The surface covered by this minibinder lies mostly on helices of a bacterial HEPN domain-containing protein. It is a strip of nonpolar side chains bordered by charged and polar ones, and the binder lays two helices along it.

Target: MNALVAEWLAKAEQDYHSARRDYRARKFPNYDGAGFHAQQCIEKYLKGFLVSCGQPSAWGHDLLAITEKCLPFFPELELEKPLLALLTKFGVRYRYPGESALKADAKNAIKAMEQLRKLIREKLKLSD

Starting binder: MAEFSEEEREEIEEVRRRAKRNADIIREQYEATGDDELLEIFEEAEESAERYIEMIIKARRRR

Predicted starting complex, target first:
Amino acid sequence: MNALVAEWLAKAEQDYHSARRDYRARKFPNYDGAGFHAQQCIEKYLKGFLVSCGQPSAWGHDLLAITEKCLPFFPELELEKPLLALLTKFGVRYRYPGESALKADAKNAIKAMEQLRKLIREKLKLSD
Amino acid sequence: MAEFSEEEREEIEEVRRRAKRNADIIREQYEATGDDELLEIFEEAEESAERYIEMIIKARRRR
Repeated sequence: MNALVAEWLAKAEQDYHSARRDYRARKFPNYDGAGFHAQQCIEKYLKGFLVSCGQPSAWGHDLLAITEKCLPFFPELELEKPLLALLTKFGVRYRYPGESALKADAKNAIKAMEQLRKLIREKLKLSD
Repeated sequence: MAEFSEEEREEIEEVRRRAKRNADIIREQYEATGDDELLEIFEEAEESAERYIEMIIKARRRR
């Protein structure tokens, strides 16, 4: 595995665990954080995937824009566009004052992250 | 038109199950927030699934 790809995936896994920890915390759950880290997890997985294909890494937080660059190598992502759009909203909506995520919002962000992470890891031929 | 093989039907059904799972997540979020952008995303979920099914079938039959 290319060292840069491995670094992207390691950072994505840090966000994966942060999102789950923030969602599952007993005393002080951080539903905003769960949503943010869920979006960051998938962003970094997609960027790592592009590098694995010899493509320049995309910038920005719009997962659909990044996905468009992935589609020639990863057509299965077409099916996942609804979840990618949803996670993009989580990455922006709760970052600043004015709105806060509810538990249900965070649950849906986690569901989307889990499903996308599994798909991308399978595409990269990684074990769970 | 040619009938789908058993393998094609199974693959199509799996794609539709995954698409429904995705759409259900979007629907739950729309119901929780009332965000009309999510309604558009929900409606696109069926189109995305059908586009992907067409791509799979075309790829199988080009050979």

Structures and binding changes here are computed, not measured: each outcome reflects how a structure prediction model rates the interface. Every candidate is compared with the baseline, the best design so far. Residues numbered up to 63 are the binder's, and all higher numbers are the target's.

What happens with serine in place of both Glu28, in the first helix, and Asp35, in the loop between the helices? Predicted binding is reduced. Glu28's salt bridge with Lys111 gives way to a hydrogen bond with Asn108, and Ser35 keeps no lasting contact where aspartate paired with Lys89 and Arg93. The lost charge pairing probably matters, and the starting design stays.

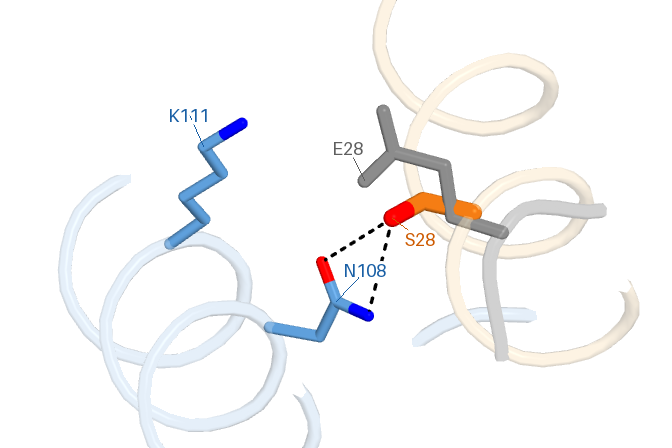
Serine in place of Glu28 near target Asn108 and Lys111, with the old side chain gray, the new one orange and target residues blue. In every panel, a dashed line is a polar contact in that particular model; the text follows the consensus of the predictions, so the two can differ.

What about glutamate in place of Gln29 and serine in place of Thr33, both in the first helix? This candidate is more likely to bind, by the model, and becomes the baseline. Glu29 still lies against Leu86 and Phe90 and hydrogen-bonds to Asn108, but adds a salt bridge with Arg93. That plausibly outweighs having the like-charged Asp105 nearby. Position 33 stays marginal, though its share cannot be separated.

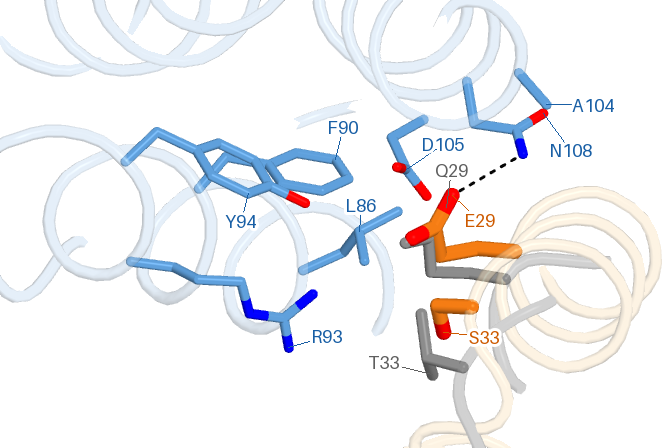
Glutamate in place of Gln29 and serine in place of Thr33, with target Leu86, Phe90, Arg93, Asp105 and Asn108.

Does it matter if alanine stands in place of Val15, in the first helix, and aspartate in place of Glu37, in the second? Predicted binding is essentially unchanged. The shorter side chains still reach their partners, Ala15 touching Leu79 and Asp37 pairing with Lys89. Neither is carried forward.

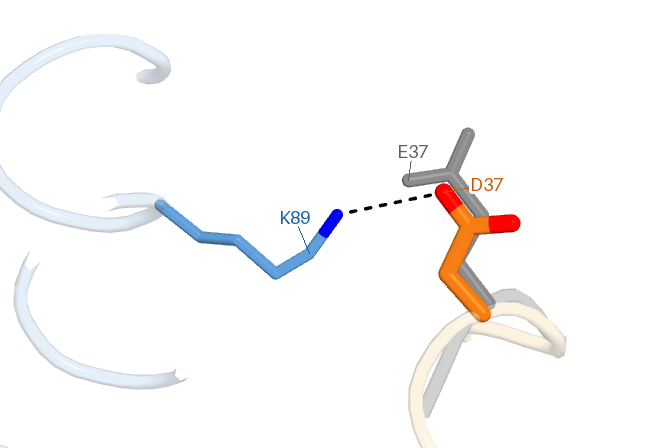
Aspartate in place of Glu37, beside target Lys89.

How does aspartate in place of Glu29 fare, together with tyrosine in place of Glu37? The calculation disfavors the pair. Asp29 pairs with Lys89 but loses Arg93, Leu86 and Phe90 while remaining near Asp105, which suggests it is too short. Tyr37 trades a salt bridge for contact with Lys89 and a hydrogen bond to the Ala85 backbone.

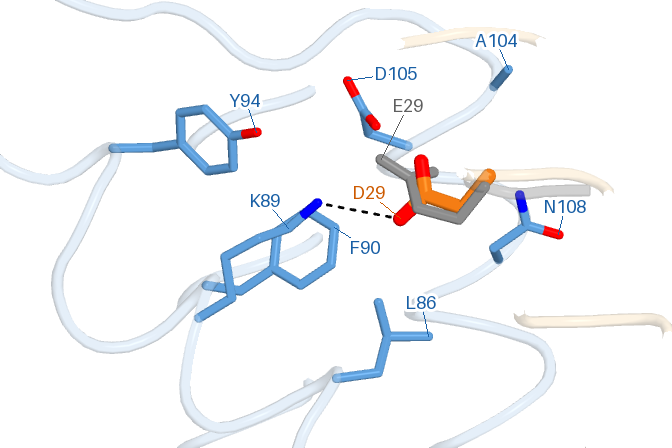
Aspartate in place of Glu29, among target Leu86, Lys89, Phe90, Asp105 and Asn108.

What follows from glutamine in place of Glu29, serine in place of Asp35 and leucine in place of Ala45? The candidate is less likely to bind, by the model. Leu45, in the second helix, meets Pro82 as alanine did. Gln29 and Ser35 give up their salt bridges with Arg93, and Ser35 also loses Lys89, probably leaving this basic patch poorly matched.

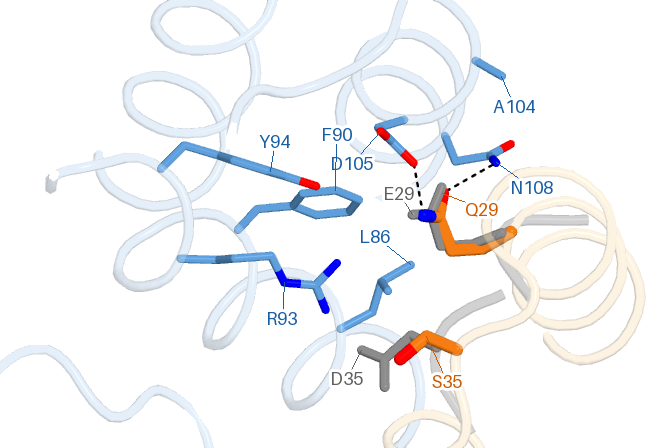
Glutamine in place of Glu29 and serine in place of Asp35, with target Leu86, Phe90, Arg93 and Asp105.

And serine in place of Ala19, in the first helix, with aspartate in place of Ser33? Predicted binding is sharply reduced. Asp33 gains a salt bridge with Arg93 but brings more negative charge near Asp105, while Ser19 loses alanine's faint touch on Leu79. Repulsion may contribute, but these contacts do not explain so large a drop.

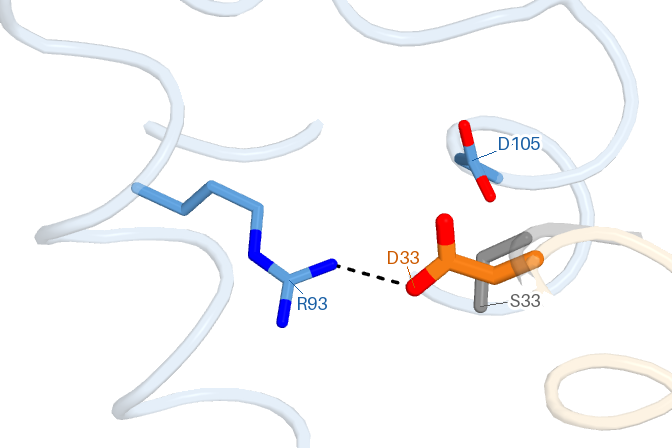
Aspartate in place of Ser33, near target Arg93 and Asp105.

How does the model rate asparagine in place of Arg21, isoleucine in place of Glu29 and histidine in place of Arg51? Predicted binding is reduced. In the first helix, Asn21 hydrogen-bonds to Gln115, which arginine leaned against. Ile29 keeps Leu86 and Phe90 but cannot pair with Arg93. In the second helix, His51 only grazes Glu78, arginine's salt-bridge partner. Glu28 also loses Lys111, so the cost may be shared.

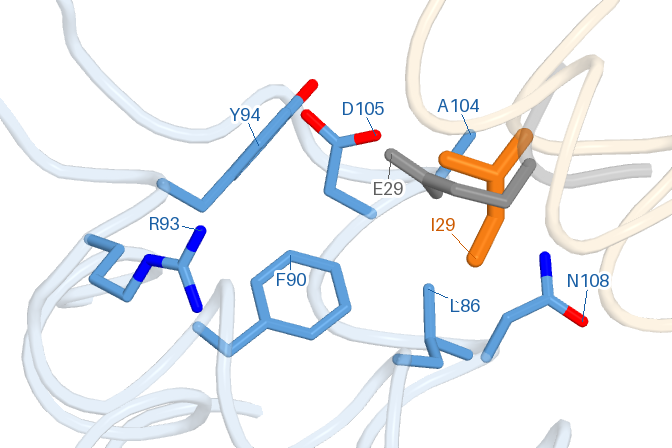
Isoleucine in place of Glu29, among target Leu86, Phe90, Arg93 and Asn108.

What comes of alanine in place of Asn22 and arginine in place of Glu28? This candidate is disfavored by the calculation. Asn22, in the first helix, hydrogen-bonds to Glu80, Gln115 and the Leu79 backbone, whereas alanine keeps only the contact with Leu83. Arg28 puts a positive charge beside Lys111, where there was a salt bridge. Either could be responsible.

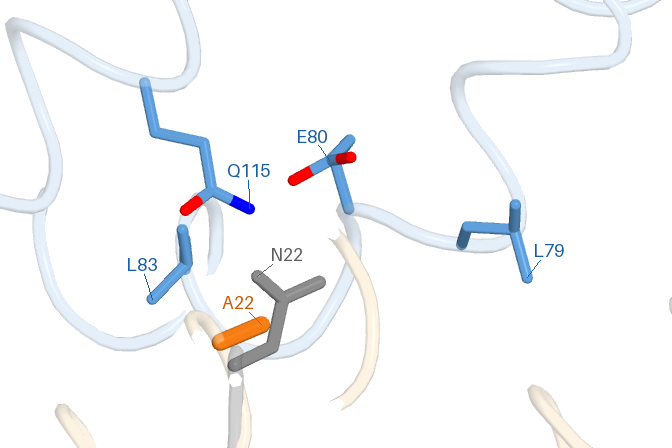
Alanine in place of Asn22, with target Leu79, Glu80, Leu83 and Gln115.

What about methionine in place of Glu29 and glycine in place of Tyr52? The design is far less likely to bind, by the model. Met29 fills glutamate's space without its bonds to Arg93 and Asn108. Tyr52, in the second helix, covers Pro75, Glu76, Glu78 and Leu79, and glycine leaves that patch bare. Glycine also tends to destabilize helices, which may add to the loss.

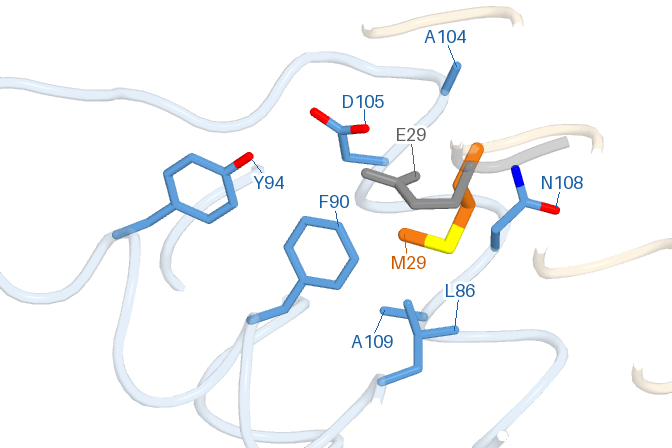
Methionine in place of Glu29, among target Leu86, Phe90, Asp105 and Asn108.

What if aspartate in place of Glu29 is combined with serine in place of Asp35? The calculation strongly disfavors it. Asp29 loses Phe90 and Arg93 yet stays near Asp105, and Ser35 offers Arg93 only a hydrogen bond. Glu37 also parts from Lys89. Neither basic residue retains a salt bridge, a likely reason for the fall.

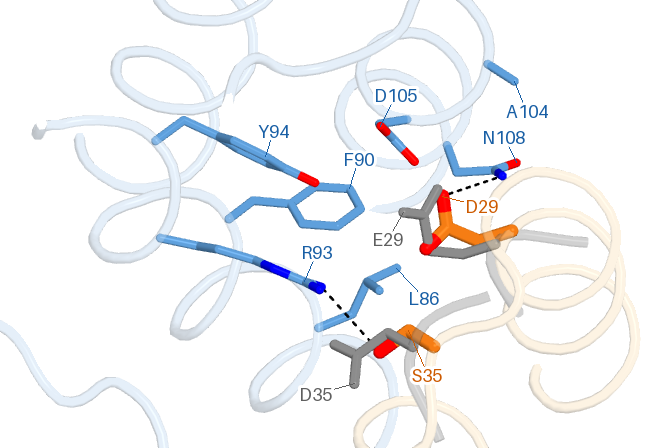
Aspartate in place of Glu29 and serine in place of Asp35, with target Leu86, Phe90, Arg93 and Asp105.

How does the second helix respond to serine in place of Glu44 and lysine in place of Arg51? Predicted binding is improved, and both replacements enter the baseline. Ser44 brushes Pro82, where glutamate had no lasting contact. Lys51 rests against Glu78 without arginine's salt bridge, but also without its closeness to the positive Lys81. Met55 regains Pro75. Eased repulsion may help, though the contacts give no clear cause.

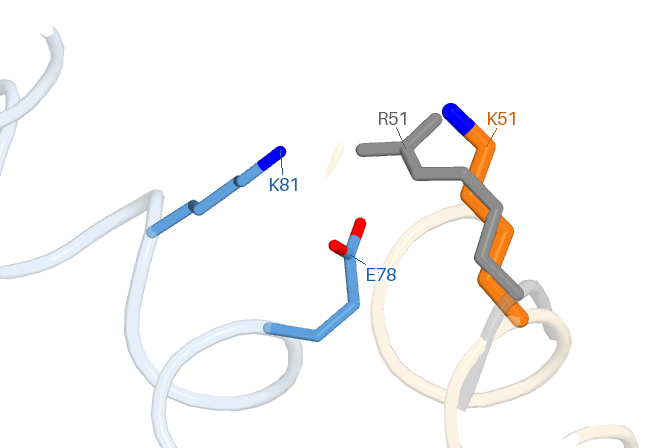
Lysine in place of Arg51, near target Glu78 and Lys81.

What is the effect of arginine in place of Glu29 and phenylalanine in place of Ser48? Predicted binding is greatly reduced. Arg29 forms a salt bridge with Asp105 and touches Ala104, but abandons Leu86, Phe90, Arg93 and Asn108, apparently a poor exchange. Phe48, in the second helix, presses on Lys81 and Pro82, which serine only skimmed, and its bulk may also be a burden.

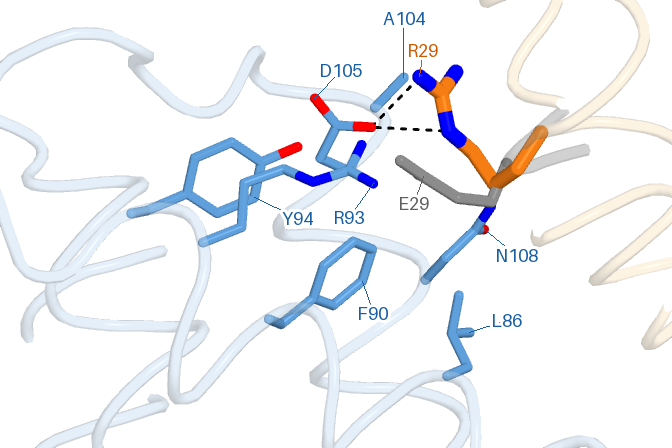
Arginine in place of Glu29, with target Leu86, Phe90, Arg93, Ala104 and Asp105.

What about serine in place of Met1, valine in place of Ala45 and methionine in place of Ala49? The calculation favors this candidate, which becomes the baseline. Position 1 stays off the interface. In the second helix, Val45 settles against Pro82 and Met49 against Leu79, where the alanines hardly reached. Ser48 now hydrogen-bonds to the Leu79 backbone. Fuller coverage of the nonpolar strip is the likely benefit.

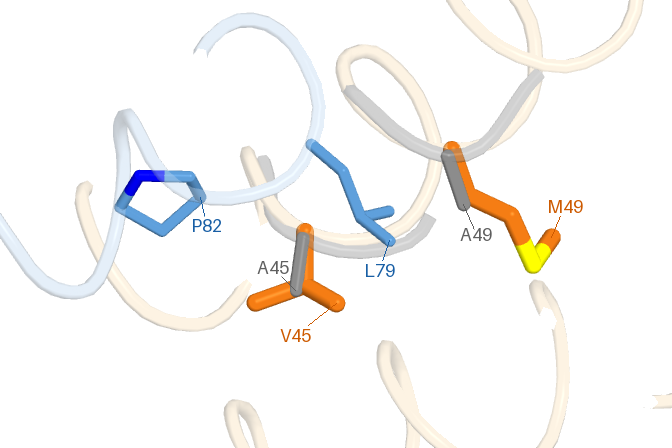
Valine in place of Ala45 and methionine in place of Ala49, against target Pro82 and Leu79.

What does isoleucine do in place of both Ala32, in the first helix, and Met55, in the second? Predicted binding stays about level, so the baseline stands. Ile32 makes firmer contact with Ala104, while Ile55 keeps Glu78 but loses Pro75. The changes may cancel, or both may matter little.

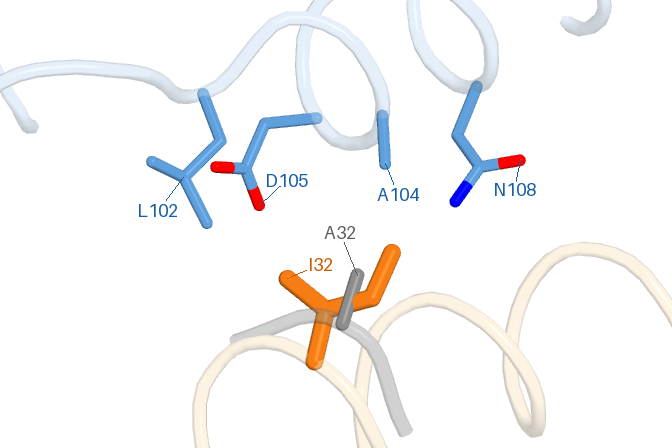
Isoleucine in place of Ala32, near target Ala104, Asp105 and Asn108.

Is anything altered by aspartate in place of Glu28 and leucine in place of Ile57? The design is about as likely to bind, by the model, and is not adopted. Asp28 preserves the salt bridge with Lys111, suggesting that charge matters more than length here. Position 57, in the second helix, stays clear of the target.

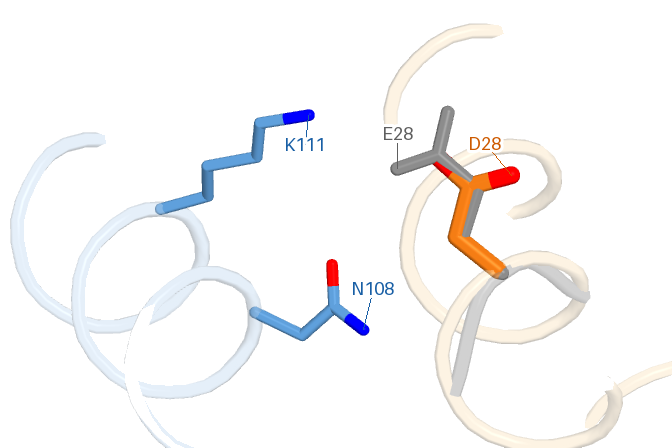
Aspartate in place of Glu28, near target Asn108 and Lys111.

How about tyrosine in place of Glu29 and isoleucine in place of Val45? Predicted binding is much reduced. Tyr29 keeps glutamate's nonpolar contacts and hydrogen-bonds to Arg93 and Tyr94, but has no charge for a salt bridge. Ile45 still meets Pro82. Elsewhere, Leu38 loses Leu86 and Ser48 loses its hydrogen bond, so the larger side chains may disturb the fit.

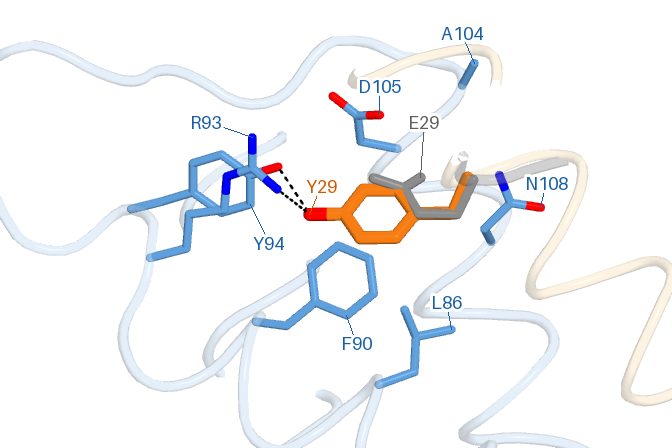
Tyrosine in place of Glu29, among target Leu86, Phe90, Arg93 and Tyr94.

What happens with tyrosine in place of Met49 and leucine in place of Tyr52? The pair is heavily disfavored by the calculation. Tyr49 scarcely reaches Leu79, and Leu52 keeps Glu76 and Leu79 but loses Pro75 and Glu78. Ser48's hydrogen bond shifts from the backbone of Leu79 to that of Glu78. Thinner coverage of this end of the strip probably explains the loss.

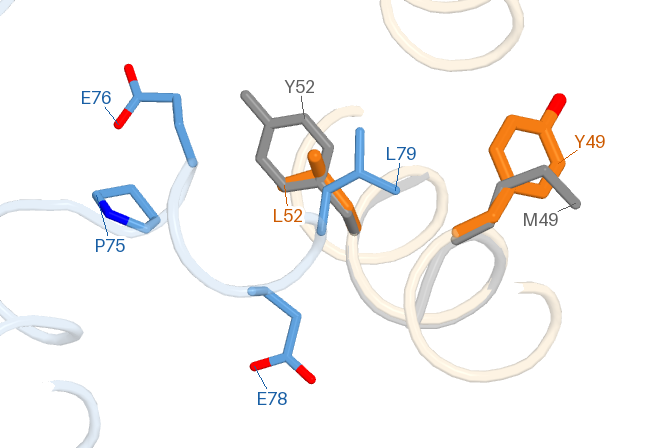
Tyrosine in place of Met49 and leucine in place of Tyr52, with target Pro75, Glu76, Glu78 and Leu79.

And threonine in place of Glu37 with isoleucine in place of Leu38, both in the second helix? Predicted binding is practically unchanged, and the baseline is kept. Thr37 holds Lys89 by a hydrogen bond instead of a salt bridge, and Ile38 lies against Leu86 and Lys89 as leucine did. A charge at 37 appears dispensable here.

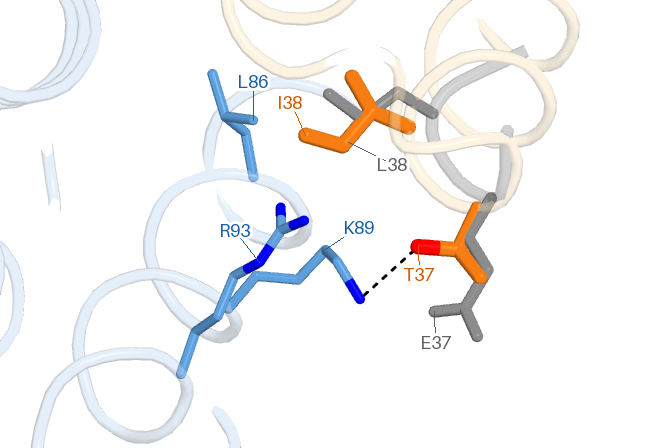
Threonine in place of Glu37 and isoleucine in place of Leu38, with target Leu86, Lys89 and Arg93.

The best design overall carries Ser1, Glu29, Ser33, Ser44, Val45, Met49 and Lys51. By the model, it is far more likely to bind than the starting design, and its interface is predicted with confidence.

Final binder: SAEFSEEEREEIEEVRRRAKRNADIIREEYEASGDDELLEIFESVEESMEKYIEMIIKARRRR

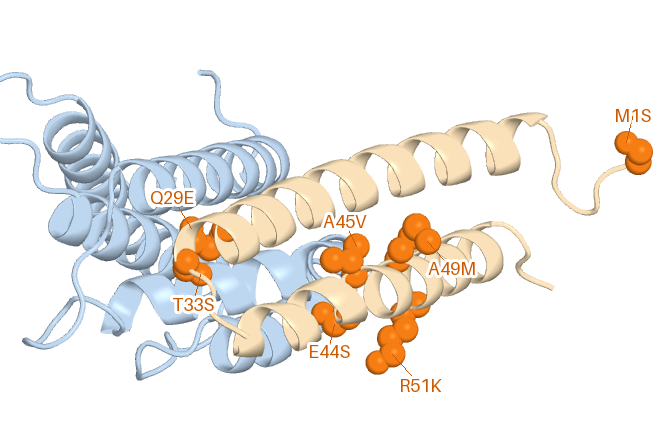
The final complex, with the target pale blue, the binder pale orange and side chains that differ from the start as orange spheres.

What does this target want from a binder? Because replacements came in groups, the lessons for single positions are inferences. The predictions favor acidic partners for the target's basic residues: Asp35 for Lys89 and Arg93, either acid at 28 for Lys111, and glutamate at 29, long enough to lie across Leu86 and Phe90 while pairing with Arg93. Position 37 accepts glutamate, aspartate or threonine.

Along the nonpolar strip, they favor valine at 45 against Pro82, methionine at 49 against Leu79 and the broad ring of Tyr52 over Pro75 and Leu79. Asn22 and the small Ser48 supply hydrogen bonds to the target's backbone, and Lys51 accompanied by Ser44 suits the edge near Glu78.

The predictions argue against exchanging Glu29 or Tyr52, removing the charge at 28 or 35, and adding bulky rings at 48 or 49. They also discourage accepting a new salt bridge that sacrifices existing contacts or brings another acid close to Asp105.